The target is ribosome-binding factor A from Terriglobia, or possibly one domain of it: MIVPIAATKLPQINAVITEVVTELSPDVVHIRYDIAHDWSGDLAIFFRVLLSDEAGNSRLQDVTTKLVRRLEERLDFPEMGLFAYYNFRSVSEQAVLQEKSWA

The starting binder is a nanobody: QVQLQESGGGLVQAGGSLRLSCAASGNISSAEAMGWYRQAPGKEREFVAAIGALDRTNYADSVKGRFTISRDNAKNTVYLQMNSLKPEDTAVYYCASNLGEYWGQGTQVTVSS

Computed backbone of the complex, before any changes:
Amino acid sequence: MIVPIAATKLPQINAVITEVVTELSPDVVHIRYDIAHDWSGDLAIFFRVLLSDEAGNSRLQDVTTKLVRRLEERLDFPEMGLFAYYNFRSVSEQAVLQEKSWA
Amino acid sequence: QVQLQESGGGLVQAGGSLRLSCAASGNISSAEAMGWYRQAPGKEREFVAAIGALDRTNYADSVKGRFTISRDNAKNTVYLQMNSLKPEDTAVYYCASNLGEYWGQGTQVTVSS
């Protein structure tokens, strides 16, 4: 059975997420993700990043730029065969939307 | 909350060009994945283009080389430059964000032969 390179990297991805969430606490509350094919059929990682209200309301660009930089410095997504996509939501936005994949 | 408003659609002759704009209101990051989709009469909505963090882009095969997605972070606006338009590009074009959770109302593009 052939296993995509990305599947062998899940422990590394999870470890880096834990480090980055800790480093950017309390601005980054948690990160969820899925690995799936994108719209062009390429394998991708889809990040769902939950932010504190303060970060999301008043420091969104700074916090999200730091987050992407920290993740991509430690995770070479092209080498893993992955495109990376990011979406962001604040705690208050999630409380209204209540979508399970962001919980 | 993010609200999206498309503009720039219209009627154009085959071989022509249009530039669609998607103005995002509310608090949206330049790293957010944004996309364009289209729906022709009687067809399902299909992917056209996406732009993500670090301005990485992805395109449907049918538009590669003709369409360019871009972003102006200062204006909170995403663009779709459509060149070498064909009648089969006729559709309502929708801007979307957050993995398709937020959608604009759509803008009509009609390409006549």

The site spans a helical stretch of the target that includes Leu60, Gln61, Thr64 and Glu72, strands bearing Phe83, Tyr85 and Phe88, and a Trp39–Ser40 loop flanked by Asp38 and Asp42. The nanobody's CDR1 lies against the helix and strands, CDR2 reaches from Glu72 to the loop, and CDR3 sits near Asn87. Numbering is sequential along each chain and follows no antibody scheme. All structures and outcomes here are model predictions, and experiments might show something different.

The first design makes the CDR2 replacement p.Gly52Leu, and predicted affinity is higher than at the start. Glycine has no steady contact, whereas leucine packs against the target's Phe83 and Tyr85, and binder Asn58 also gains contact with Phe83. Placing a side chain against these aromatic rings plausibly buries surface that glycine leaves open. This becomes the running best.

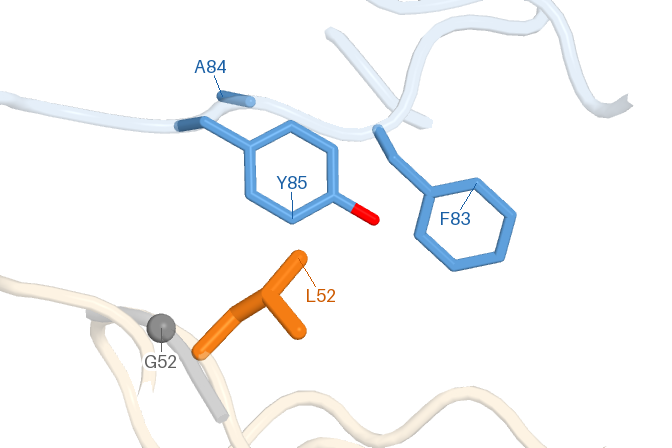
The p.Gly52Leu replacement beside target Phe83 and Tyr85, with the old side chain gray, the new one orange and target residues blue. Each close-up shows one of several predicted models, with close polar atoms joined by dashes; only those that persist from model to model count as bonds in the text.

With p.Asn98Gly in CDR3, the design scores about level with the running best. Asparagine only grazes target Asn87, and glycine only grazes target Trp39, so there seems little to lose. The replacement is not kept.

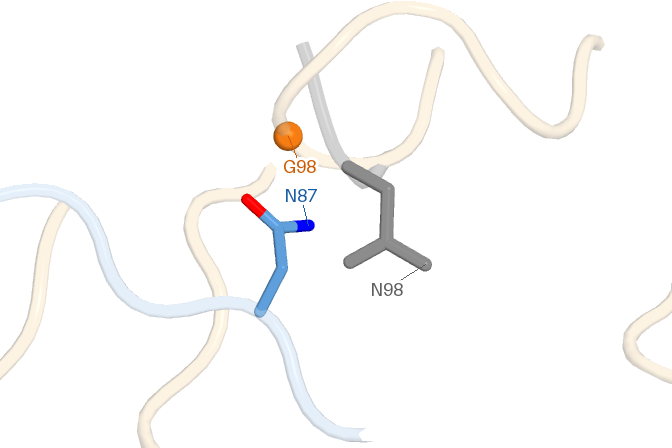
The p.Asn98Gly replacement with target Asn87.

Combining p.Asn27Tyr and p.Ala33Met in CDR1 gives a design expected to be a far weaker binder. Beforehand, Asn27 hydrogen-bonds to the backbone of target Gly56 and Ala33 rests on target Tyr85; afterwards, the binder cannot be placed with confidence. Both new side chains are larger, so crowding is possible, but neither can be singled out. Both are dropped.

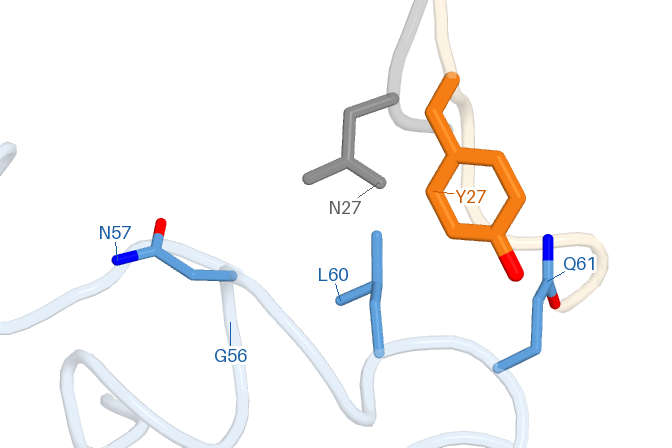
The p.Asn27Tyr replacement near target Gly56, Asn57, Leu60 and Gln61.

The next design pairs p.Asn27Met with p.Ala50Val in CDR2, and the modelled interaction gets weaker. Met27 trades the hydrogen bond to target Gly56 for packing on Asn57 and Leu60. Val50 reaches target Trp39, where alanine had no steady contact, while binder Asn58 loses its hydrogen bond to target Asp38. The added packing may not repay the lost polar contacts, and neither replacement stays.

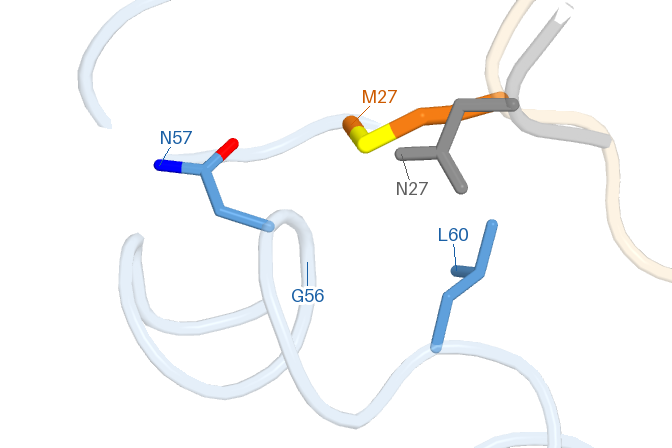
The p.Asn27Met replacement near target Gly56, Asn57 and Leu60.

A design with p.Asn58Lys in CDR2 and p.Leu99Asp in CDR3 is predicted to bind more tightly. Like asparagine, Lys58 hydrogen-bonds to target Ser40 and packs on Phe83, but its positive charge also forms salt bridges with Asp38 and Asp42. Asp99 gives up leucine's packing on target Trp39 and Phe46 and just brushes Asn87. Charge pairing is an appealing explanation, though this design cannot separate the replacements. Both enter the running best.

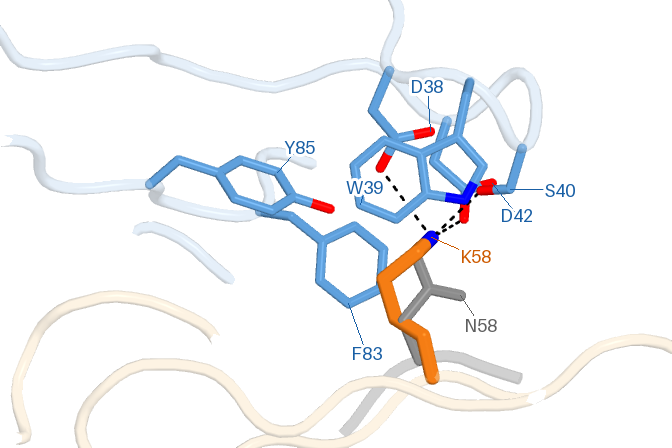
The p.Asn58Lys replacement among target Asp38, Ser40, Asp42 and Phe83.

Making p.Ile28Leu in CDR1 together with p.Leu52Ser leaves predicted affinity essentially unchanged. Residue 28 hydrogen-bonds to target Gln61 through its backbone, which either side chain allows. Ser52 loses target Tyr85 but still touches Phe83, so a small side chain may suffice here, unless the binder's new framework contacts with target Trp39 are compensating. The running best stands.

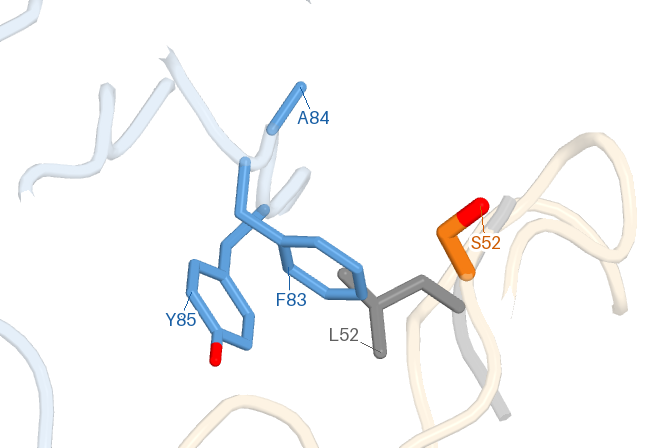
The p.Leu52Ser replacement beside target Phe83 and Tyr85.

The CDR1 replacement p.Ser30Phe scores about the same as the running best. Serine hydrogen-bonds to target Gln61 through both side chain and backbone. Phenylalanine keeps the backbone bond and packs against Gln61, apparently an even exchange, and is not adopted.

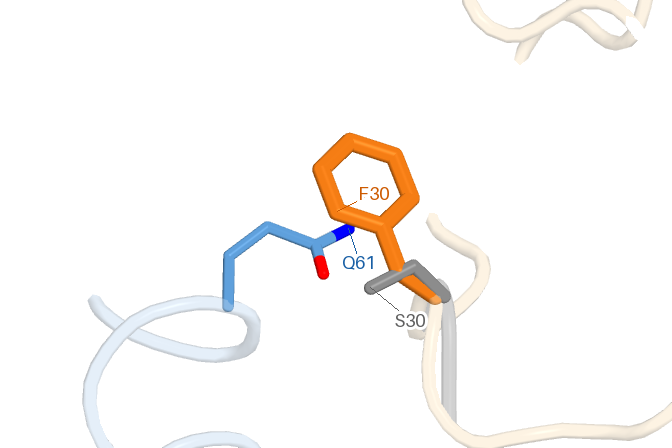
The p.Ser30Phe replacement beside target Gln61.

With p.Asn27Asp, the modelled interaction holds steady. Aspartate loses the hydrogen bond to target Gly56 and makes only glancing contact with Leu60, where asparagine packs. That bond therefore looks dispensable, and its loss alone is unlikely to explain the earlier pairs involving position 27. Asn27 stays.

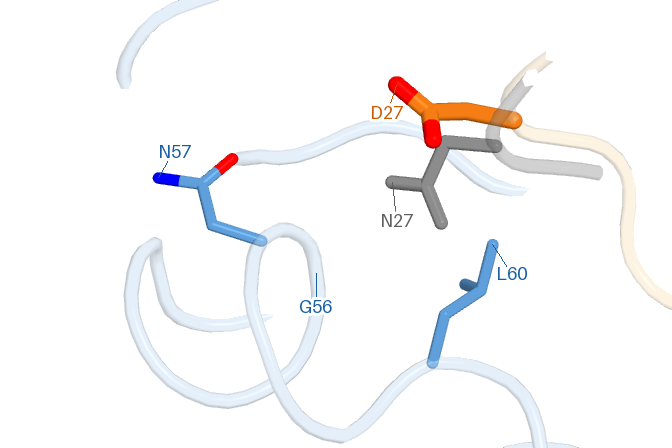
The p.Asn27Asp replacement near target Gly56, Asn57 and Leu60.

The design carrying p.Lys58Ile and p.Asp99Thr is predicted to bind much more weakly. Ile58 still packs on target Phe83 but cannot form the salt bridges with Asp38 and Asp42 or the hydrogen bond to Ser40. Thr99 gains packing on target Trp39 and Tyr85. Leaving the acidic loop without its polar partner is a likely cost, although threonine may contribute too. Both are discarded.

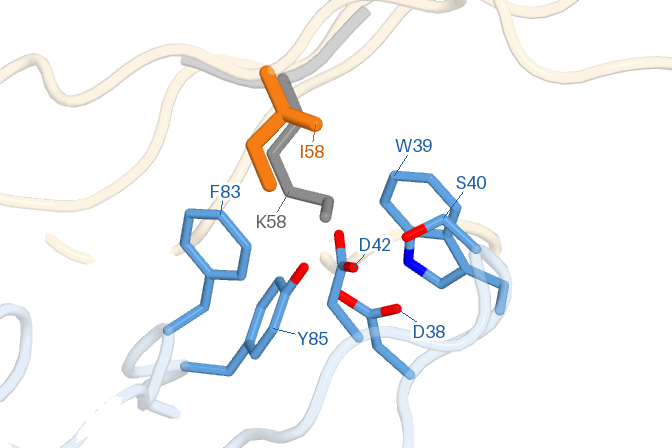
The p.Lys58Ile replacement among target Asp38, Ser40, Asp42 and Phe83.

Next comes p.Ala31Gln in CDR1, which is expected to make a stronger binder. Alanine touches only target Phe88. Glutamine keeps that contact, extends along the helix over Thr64, Thr65 and Val68, and hydrogen-bonds to Thr65. A long side chain with a polar tip seems well suited to this mix of hydroxyl and nonpolar groups. Binder Glu32 also regains a hydrogen bond to the backbone of target Phe88. This is the new running best.

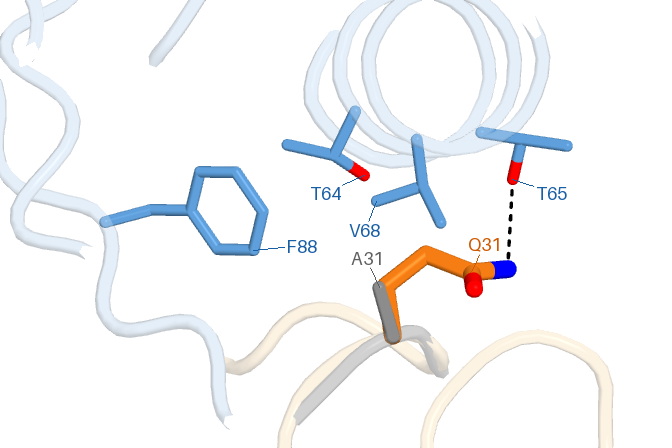
The p.Ala31Gln replacement with target Thr64, Thr65, Val68 and Phe88.

Reversing a charge with p.Lys58Glu makes predicted affinity lower. Glutamate packs on target Phe83 and hydrogen-bonds to Tyr85, but puts negative charge beside Asp38 and Asp42, lysine's salt-bridge partners. Binder Asp99, which lies against the same loop in the running best, also loses contacts there. As a lone replacement, this is the clearest evidence so far that position 58 prefers positive charge. Lys58 is retained.

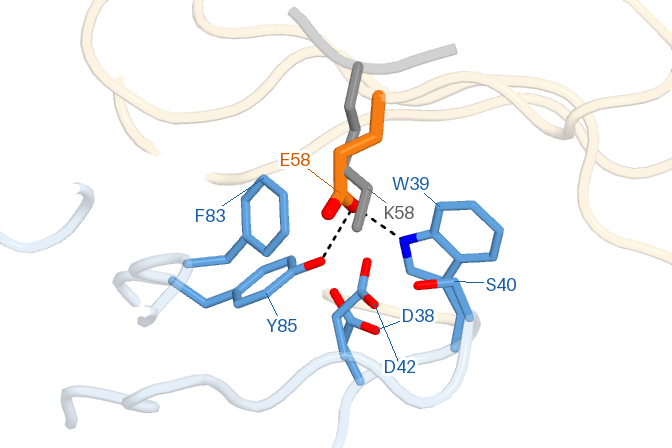
The p.Lys58Glu replacement among target Asp38, Asp42, Phe83 and Tyr85.

Predicted affinity hardly moves with p.Ser30Asp. The side-chain hydrogen bond to target Gln61 disappears, as does the bond from binder Gln31 to target Thr65, but residue 30 keeps its backbone bond to Gln61. As with phenylalanine, the main chain may be what matters here. Ser30 remains.

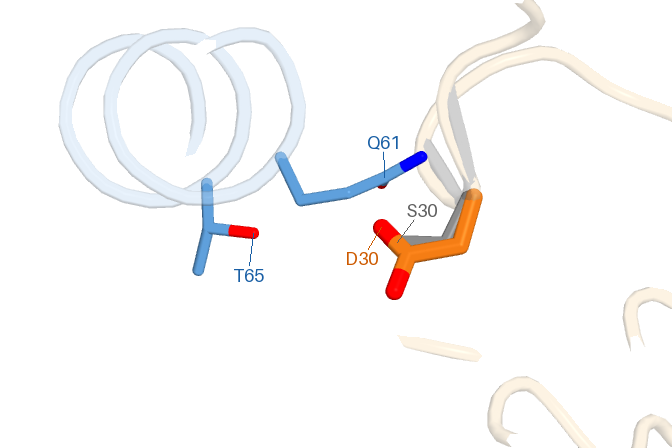
The p.Ser30Asp replacement near target Gln61 and Thr65.

A design joining p.Leu54Tyr in CDR2 with p.Asp99Thr scores below the running best. Leu54 packs on target Val68 and Glu72, while tyrosine touches only Glu72. Asp99, despite lying near the like charge of target Asp38, packs on Asp38, Trp39, Phe46 and Tyr85 and hydrogen-bonds to the Trp39 backbone. Threonine has no steady contact here. Either loss could account for the result, and neither replacement is kept.

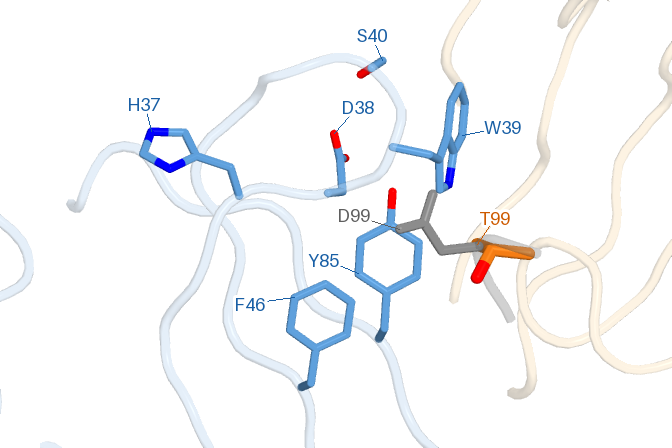
The p.Asp99Thr replacement near target Asp38, Trp39, Phe46 and Tyr85.

With p.Leu52Phe and the CDR3 replacement p.Glu101Lys, the design is predicted to bind about as tightly as the running best. Phe52 covers target Phe83 and Tyr85, just as leucine does. Lys101 loses glutamate's hydrogen bond to target Asn87 and sits near the like charge of Arg89, while binder Glu32 picks up a bond to Asn87. The effects may be small or may cancel, and the pair is set aside.

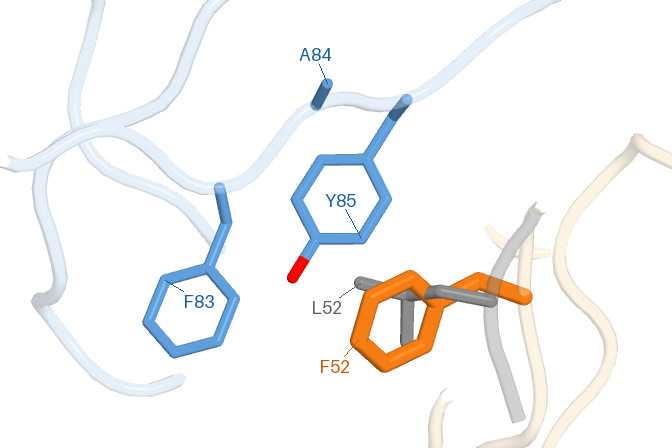
The p.Leu52Phe replacement beside target Phe83 and Tyr85.

On its own, p.Leu54His weakens the modelled interaction. Histidine loses leucine's packing on target Val68 and scarcely meets Glu72, and binder Arg56 loses its salt bridge to Glu72. Tyrosine also missed Val68, which suggests that a branched aliphatic side chain fits this part of the helix better than either ring. Leu54 stays.

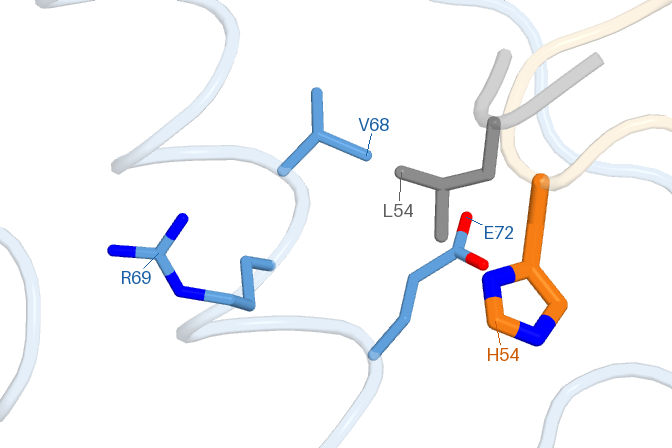
The p.Leu54His replacement near target Val68, Arg69 and Glu72.

The design with p.Asn98Thr scores on a par with the running best. Asparagine skims target Tyr86 and Asn87, whereas threonine packs on Trp39. Binder Tyr37 loses its own contact with Trp39, so packing may simply be redistributed. The replacement is not carried forward.

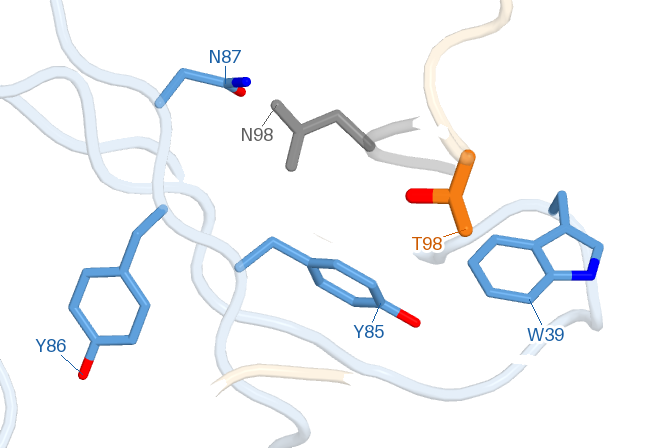
The p.Asn98Thr replacement with target Trp39, Tyr85, Tyr86 and Asn87.

For p.Asn27Arg, predicted affinity stays about where it was. Arginine keeps the hydrogen bond to the backbone of target Gly56, packs on Gly56 and Leu60, and forms a salt bridge with Glu93. Binder Glu32 loses its bond to target Phe88, but the contacts do not clearly explain why the additions bring no benefit. Asn27 is retained.

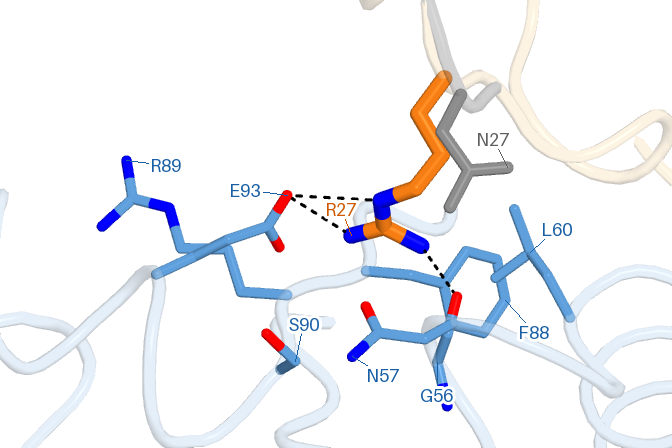
The p.Asn27Arg replacement with target Gly56, Leu60 and Glu93.

The overall best design carries p.Ala31Gln, p.Gly52Leu, p.Asn58Lys and p.Leu99Asp. Its interface is modelled with confidence, and it is expected to be a far stronger binder than the starting nanobody.

Its sequence is: QVQLQESGGGLVQAGGSLRLSCAASGNISSQEAMGWYRQAPGKEREFVAAILALDRTKYADSVKGRFTISRDNAKNTVYLQMNSLKPEDTAVYYCASNDGEYWGQGTQVTVSS

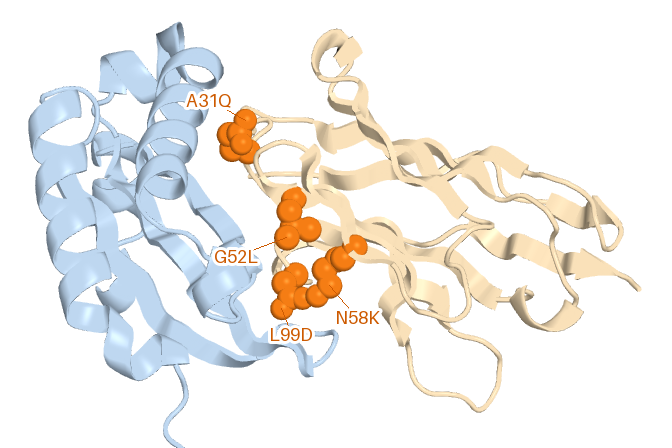
The final complex, with the target pale blue, the binder pale orange and side chains that differ from the start shown as orange spheres.

The predictions favor a binder that grips the target's helix, strands and acidic loop together. At binder position 58, they favor lysine facing target Asp38, Ser40 and Asp42. At 31, they favor glutamine, long enough to lie along the helix and polar enough to bond with target Thr65. Position 54 appears to need an aliphatic side chain on target Val68, with binder Arg56 paired to target Glu72 nearby. Position 52 benefits from a side chain that reaches target Phe83: leucine scores above glycine, and serine and phenylalanine hold level within paired replacements. Binder Asp99 and the framework surround target Trp39, though the contribution of Asp99 is never isolated.

Binder positions 30 and 98 tolerate the replacements tried, as does 27 with aspartate or arginine, and extra contacts there bring no predicted gain. The predictions argue against negative charge at 58, histidine at 54 and a return to glycine at 52. They also disfavor Tyr27 with Met33, Met27 with Val50, and Thr99 with either Ile58 or Tyr54, without showing which member of each pair is responsible.